Scientist: The target is 3-hydroxyacyl-ACP dehydratase from Tannerella.

Target sequence: MLNNTFYTIRKRTDTEGGVDYRVSLNASHVIYEAHFPGNPVTPGVCIIQMVKELVEAYRDTTFLLRTIKNVKFMKVIDPRIVGELTFALNVTTQDDGMTIVSGIVGEGDTIFSKINLIFEEVK

Starting minibinder: PSEKAKVLAKILLGDDDFSFDEESFEKAFDKISDALKKGERTIYIKVKFKNKSINPQYFLIFLDAIEYEIKKKFGEAFELEVPFEYED

Predicted structure:
Amino acid sequence: MLNNTFYTIRKRTDTEGGVDYRVSLNASHVIYEAHFPGNPVTPGVCIIQMVKELVEAYRDTTFLLRTIKNVKFMKVIDPRIVGELTFALNVTTQDDGMTIVSGIVGEGDTIFSKINLIFEEVK
Amino acid sequence: PSEKAKVLAKILLGDDDFSFDEESFEKAFDKISDALKKGERTIYIKVKFKNKSINPQYFLIFLDAIEYEIKKKFGEAFELEVPFEYED
Repeated sequence: MLNNTFYTIRKRTDTEGGVDYRVSLNASHVIYEAHFPGNPVTPGVCIIQMVKELVEAYRDTTFLLRTIKNVKFMKVIDPRIVGELTFALNVTTQDDGMTIVSGIVGEGDTIFSKINLIFEEVK
Repeated sequence: PSEKAKVLAKILLGDDDFSFDEESFEKAFDKISDALKKGERTIYIKVKFKNKSINPQYFLIFLDAIEYEIKKKFGEAFELEVPFEYED
């Protein structure tokens, strides 16, 4: 779990198709010491983990990541330069019970990542 | 690259013994490298898992290591499209 250690939720804004979360990154987190010494870069896997945790908070449930439909890491996120991020998430439940999450990770006019994930609710 | 992946596996997945197969890493790296040399910037990697209990985040940690090495070599961003399939 990265919440309140790697990032902190600053604002939640419910939208028509889902939710926007504004988060701040912890540039002093041990992940950034390993990834990479002297050149902190937000790992793509951490972006996906943050999306999972945010959508779990949105739906008040636990998910398993089942499918990565696609993922685009378009710009590097240096936590010393990019202090806050917006996760714009569209969340749809399919007829088979799977949950599709489409997300854009950005700040201002900058887009850092685009993601498309499929989750299965636990229990 | 393996040592950075171990830190991520420990923190994200609680796995203190993680390692990835170096042959599989080199094959994926070469496939992406060849595609980039041809001018492709959207790379498709088809992944099939034998076991539904495998957490796809392990594969993301593996891809993170590849992306880092590719960026070091080529200095370019690229897009990955990774459809997951589970085999029974």

Colleague: However plausible they seem, all the structures and binding effects here are predictions, not measurements.

Scientist: The binder's Glu79 forms a salt bridge with target Lys72. Which is predicted to bind more strongly, p.Glu79Pro or the starting design?

Colleague: Neither; they look equivalent, so the start remains the incumbent. Proline only grazes target Phe73, and binder Lys52 loses a backbone hydrogen bond to target Arg66. The salt bridge seems dispensable.

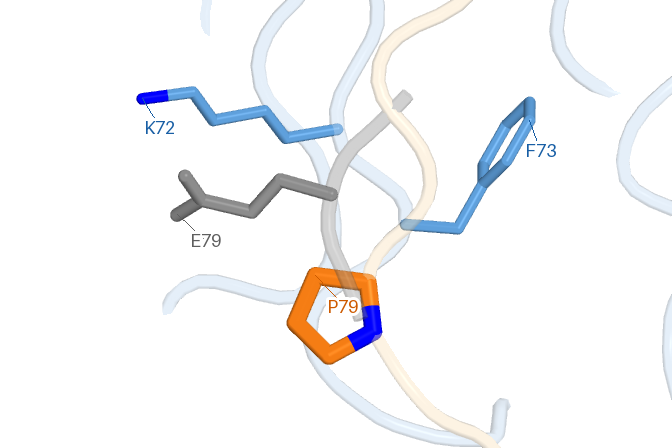
p.Glu79Pro near target Lys72 and Phe73, with the old side chain gray, the new one orange and target residues blue. In every panel, a dashed line is a polar contact in that particular model; the description keeps to bonds found in a majority of the models.

Scientist: Binder Glu67 has no lasting target contact, and Leu80 brushes target Val71. Would p.Glu67Asp/p.Leu80Arg be a stronger or weaker candidate?

Colleague: Neither, by prediction. Asp67 also makes no lasting contact, and Arg80 skims target Phe73. Binder Leu8 and Lys52 each lose a contact, but both substituted side chains seem peripheral here.

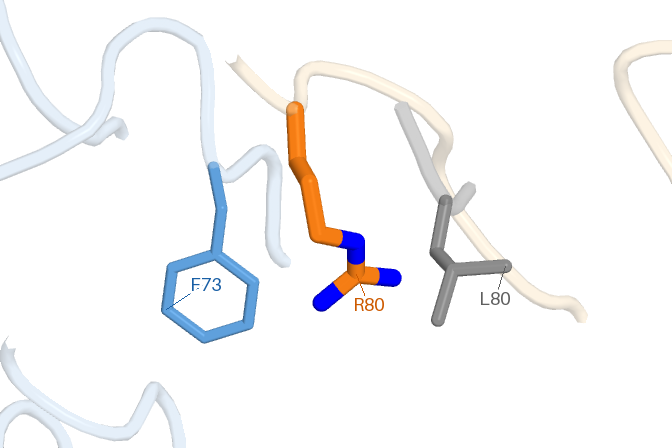
p.Leu80Arg near target Phe73, with the old binder overlaid on the new pose.

Scientist: Pro56, in the binder's third helix, rests against target Leu65. Would p.Pro56Ala be a gain or a loss?

Colleague: A predicted loss. The mutant has no reliable placement on the target. Proline's ring may supply both nonpolar contact and local rigidity that alanine lacks.

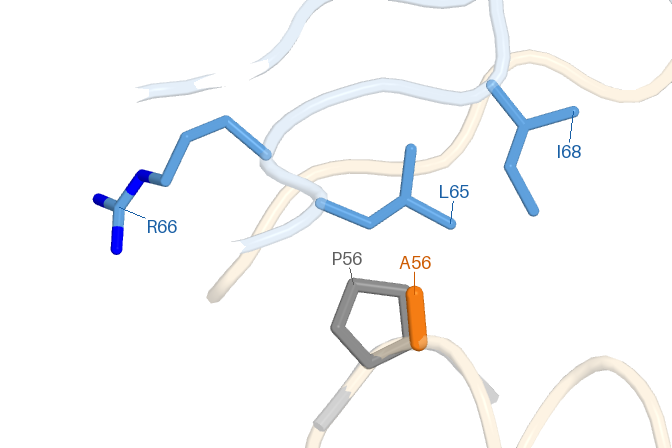
p.Pro56Ala with target Leu65, Arg66 and Ile68.

Scientist: Back to the residue paired with target Lys72. Is p.Glu79Asn a weaker or stronger partner?

Colleague: Apparently neither, in the predictions. Asparagine lightly touches target Phe73 and Met74, while the hydrogen bonds from binder Lys52 and Glu81 disappear. Again, the negative charge looks unnecessary.

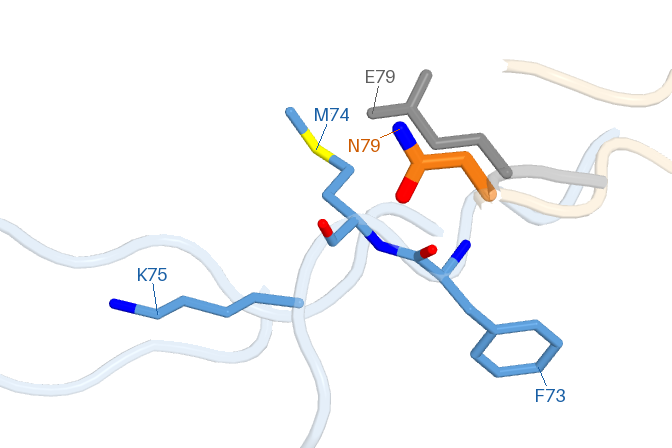
p.Glu79Asn near target Phe73, Met74 and Lys75, with the old binder overlaid on the new pose.

Scientist: How should p.Pro56Glu/p.Glu79Lys rank, changing the neighbours of both target Leu65 and Lys72?

Colleague: Below the incumbent in predicted binding, and its pose is uncertain. Losing the proline could suffice, as it does with alanine, though a lysine facing target Lys72 might add repulsion.

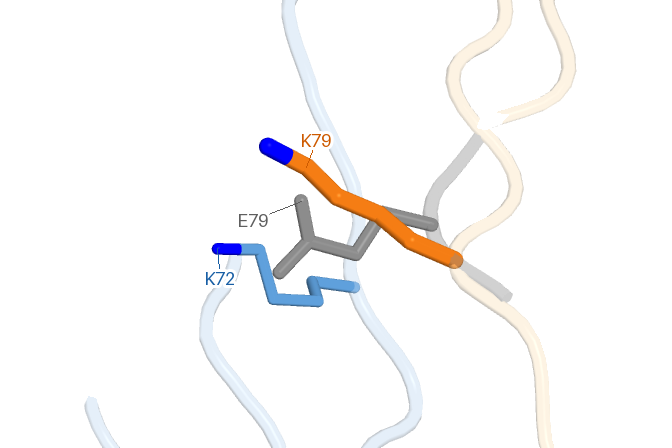
p.Glu79Lys with target Lys72.

Scientist: Leu8, in the binder's first helix, nestles against target Ile31, Pro43 and Val45. Would p.Leu8Phe bind less well?

Colleague: Yes, it is expected to, and no dependable complex emerges. Phenylalanine is still hydrophobic, so its larger, flat ring may simply fit this patch poorly.

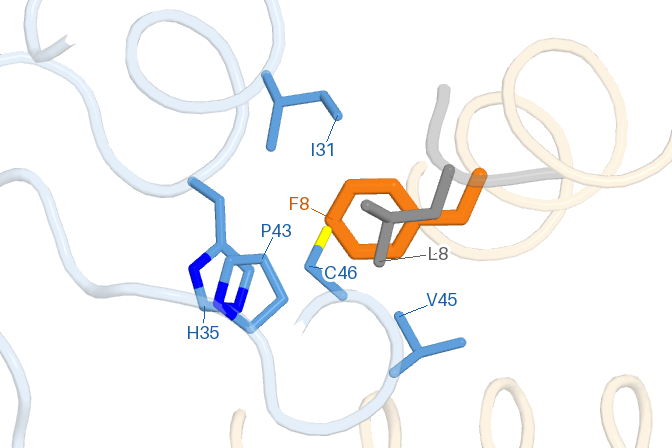
p.Leu8Phe with target Ile31, His35, Pro43, Val45 and Cys46.

Scientist: And p.Leu8Ser, at that same patch? Does it or the incumbent bind more strongly?

Colleague: The incumbent, by prediction; this mutant's placement is also uncertain. Small, polar serine probably leaves the patch uncovered. Together with phenylalanine, it suggests that both size and hydrophobicity matter.

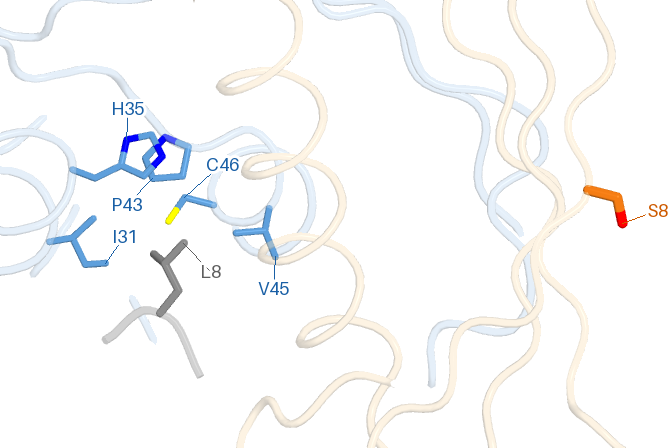
p.Leu8Ser overlaid on the earlier design's pose, with target Ile31, His35, Pro43, Val45 and Cys46.

Scientist: In that helix, Lys4 lies against target Phe36, and Leu12 against target Leu2, Val45, Cys46 and Gln49. Is p.Lys4Arg/p.Leu12Arg a stronger or weaker candidate?

Colleague: Weaker, the predictions suggest, with no convincing pose. A charge in Leu12's largely nonpolar surroundings is the likelier cause, but neither substitution appears alone.

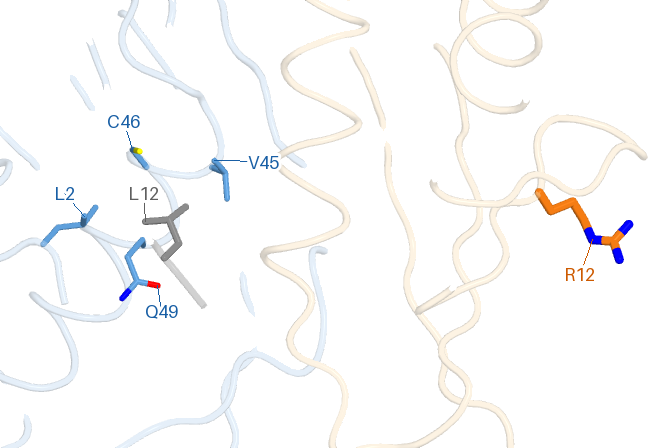
p.Leu12Arg overlaid on the earlier design's pose, with target Leu2, Val45, Cys46 and Gln49.

Scientist: Binder Leu60, in the third helix, meets target Val45, Ile48 and Ile68, while Leu8 reaches Val45 too. Is p.Leu8Ser/p.Leu60Glu a gain or a loss?

Colleague: A computed loss, without a trustworthy pose. Burying glutamate among those hydrophobic residues should be costly, but Ser8 is already harmful alone, so Glu60's share is unknown.

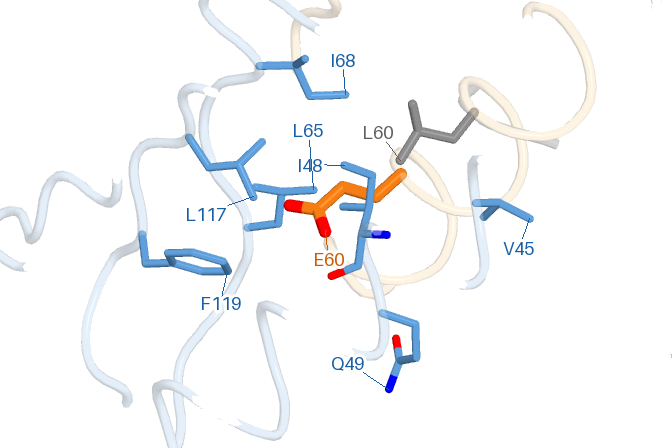
p.Leu60Glu overlaid on the earlier design's pose, with target Val45, Ile48, Gln49, Leu65, Ile68, Leu117 and Phe119.

Scientist: Does p.Leu12Phe/p.Glu79Gln make a weaker or stronger partner? It alters the leucine beside target Leu2 and Val45, and the salt bridge to Lys72.

Colleague: Weaker, as modelled, and where it sits is unclear. Since position 79 tolerates other uncharged residues, I suspect crowding by Phe12.

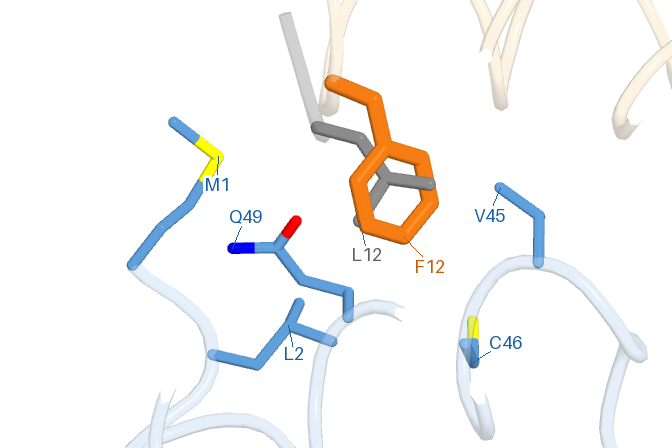
p.Leu12Phe with target Met1, Leu2, Val45, Cys46 and Gln49.

Scientist: In the third helix, Gln57 hydrogen-bonds to target Gln49, and Lys71 leans on target Val76. How should p.Gln57Met/p.Lys71Arg rank?

Colleague: Above the incumbent in predicted binding, so it takes over. Met57 trades the hydrogen bond for packing against target Val45 and Gln49, while Arg71 keeps Val76. Binder Leu8 loses Val45, and Lys52 its hydrogen bond. Methionine plausibly extends the hydrophobic interface, though arginine may contribute too.

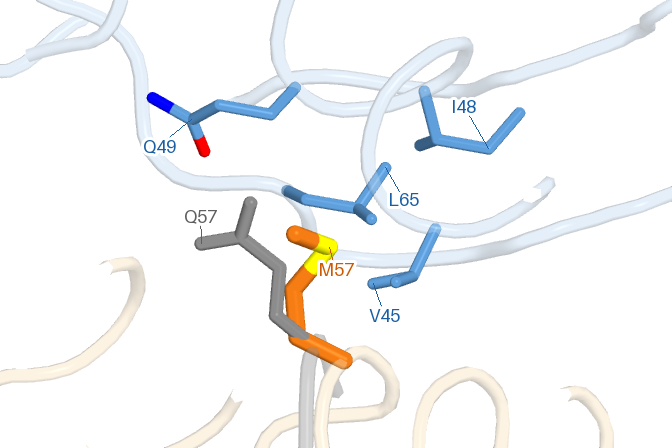
p.Gln57Met with target Val45, Ile48, Gln49 and Leu65.

Scientist: Pro83, in the binder's second strand, only brushes target Lys69. Would p.Pro83Gln bind less well than this new incumbent?

Colleague: No, it is predicted to bind far better, and becomes the incumbent. Gln83 itself just skims target Ile68, Lys69 and Asn70. But binder Leu80 and Val82 now meet target Phe73, and Leu8 regains Val45, although Leu12 loses Cys46 and Glu79 loses Lys72. Replacing proline restores a backbone NH and frees the backbone's geometry, which probably helps this strand settle alongside the target's.

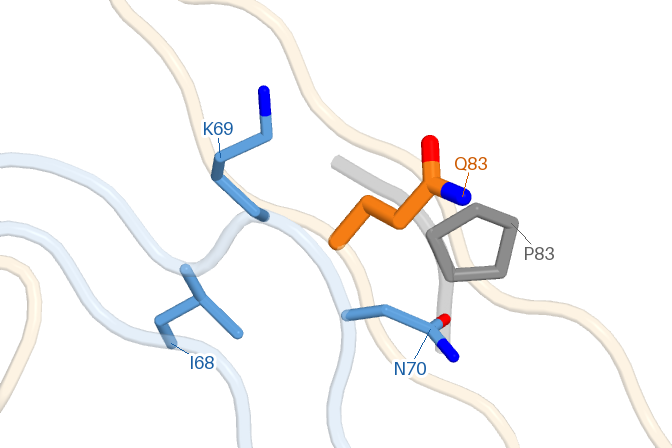
p.Pro83Gln with target Ile68, Lys69 and Asn70.

Scientist: Tyr68, in the binder's third helix, sits against target Phe36. Rank p.Tyr68Pro against the incumbent.

Colleague: The incumbent is predicted to bind far more strongly. Pro68 still reaches Phe36, and binder residues 56, 57 and 60 gain contacts, but the strand loses its hold on target Phe73 and Arg66. Proline may distort the helix and displace that strand.

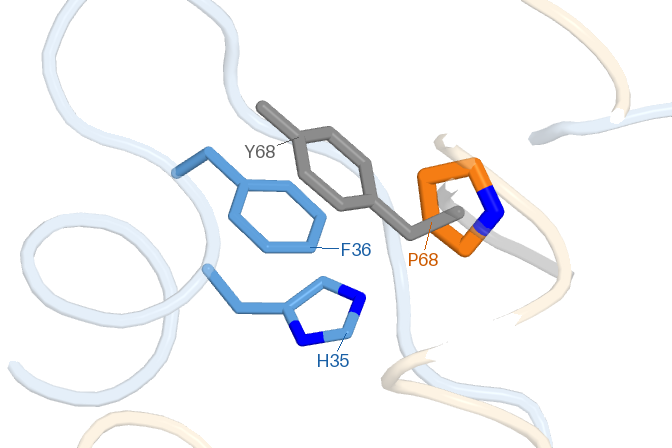
p.Tyr68Pro near target His35 and Phe36, with the old binder overlaid on the new pose.

Scientist: Binder Leu60 covers target Val45, Ile48 and Ile68; Glu81 hydrogen-bonds to target Asn70 and touches Lys72. Would p.Leu60Thr/p.Glu81Gln be a stronger or weaker candidate?

Colleague: Much weaker, by prediction. Thr60 no longer reaches Ile68, and Gln81 keeps only Lys72. A new hydrogen bond from binder Asp64 to target Gly44's backbone does not compensate. An underfilled hydrophobic patch, the lost Asn70 bond or both could be responsible.

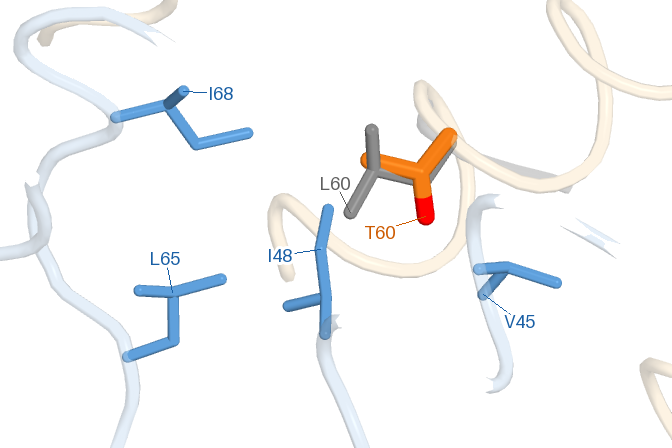
p.Leu60Thr with target Val45, Ile48, Leu65 and Ile68.

Scientist: Would p.Tyr68His/p.Glu76Asn be a gain or a loss? The tyrosine contacts target Phe36, and the glutamate, in a binder loop, contacts target Val76.

Colleague: A predicted gain, making this the incumbent. His68 and Asn76 keep the same partners, so the contacts do not explain it, and neither substitution can be credited alone.

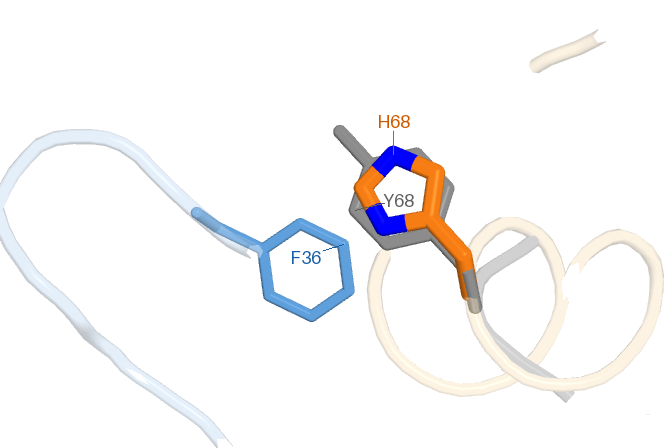
p.Tyr68His with target Phe36.

Scientist: Binder Glu79 now rests on target Met74, and Leu60 still meets Val45, Ile48 and Ile68. Is p.Leu60Met/p.Glu79Tyr a weaker or stronger partner?

Colleague: Far weaker, the modelling indicates. Met60 adds target Phe73, Tyr79 keeps Met74, and binder residues 8, 56 and 57 gain contacts. Yet binder Val82 loses Phe73. The longer methionine may intrude on the strand's packing, though tyrosine could also be at fault. More contacts need not mean a better fit.

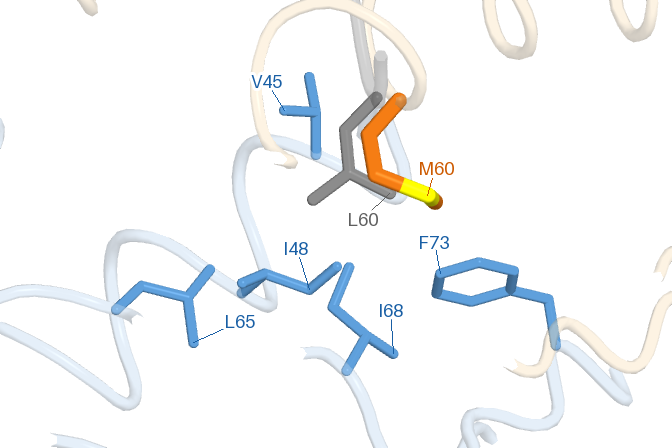
p.Leu60Met with target Val45, Ile48, Leu65, Ile68 and Phe73.

Scientist: Which design comes out best overall?

Colleague: The one carrying p.Gln57Met/p.Tyr68His/p.Lys71Arg/p.Glu76Asn/p.Pro83Gln. It has a confidently modelled interface and is predicted to bind far better than the start.

Final sequence: PSEKAKVLAKILLGDDDFSFDEESFEKAFDKISDALKKGERTIYIKVKFKNKSINPMYFLIFLDAIEHEIRKKFGNAFELEVQFEYED

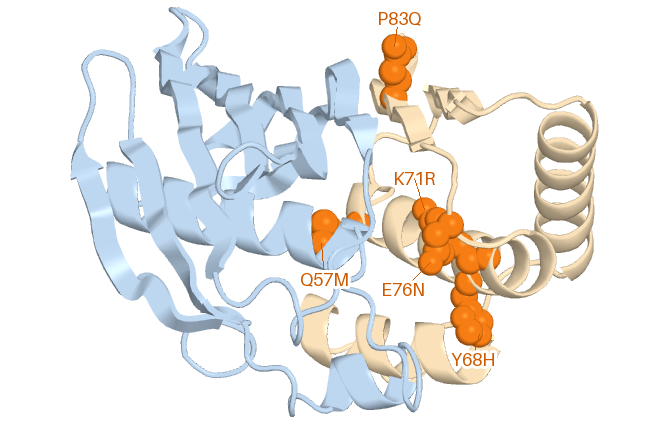
The final complex, with the target pale blue, the binder pale orange and side chains that differ from the start as orange spheres.

Scientist: So what does this target want from a binder?

Colleague: The predictions favor well-fitted aliphatic side chains around target Val45, supplied by binder Leu8, Leu12, Met57, Leu60 and Ile61, with Pro56 against target Leu65. Leucine beats both a larger and a smaller residue at 8. Every mutant altering 12 or 60 also fares worse, though always with a second substitution.

They also favor a binder strand that pairs with the target's. In the final model, binder Leu80, Val82 and Phe84 form backbone hydrogen bonds with target Phe73, Val71 and Ile68, respectively, and glutamine at 83 is much preferred to proline. Binder Glu81 and Asp64 hydrogen-bond to target Asn70 and His35, while His68 meets target Phe36 and Arg71 meets Val76. The original salt bridge from position 79 appears optional.

The predictions argue against replacing Pro56, putting proline at 68 or 83, and placing charged, small polar or bulky aromatic residues where the binder's helical leucines sit.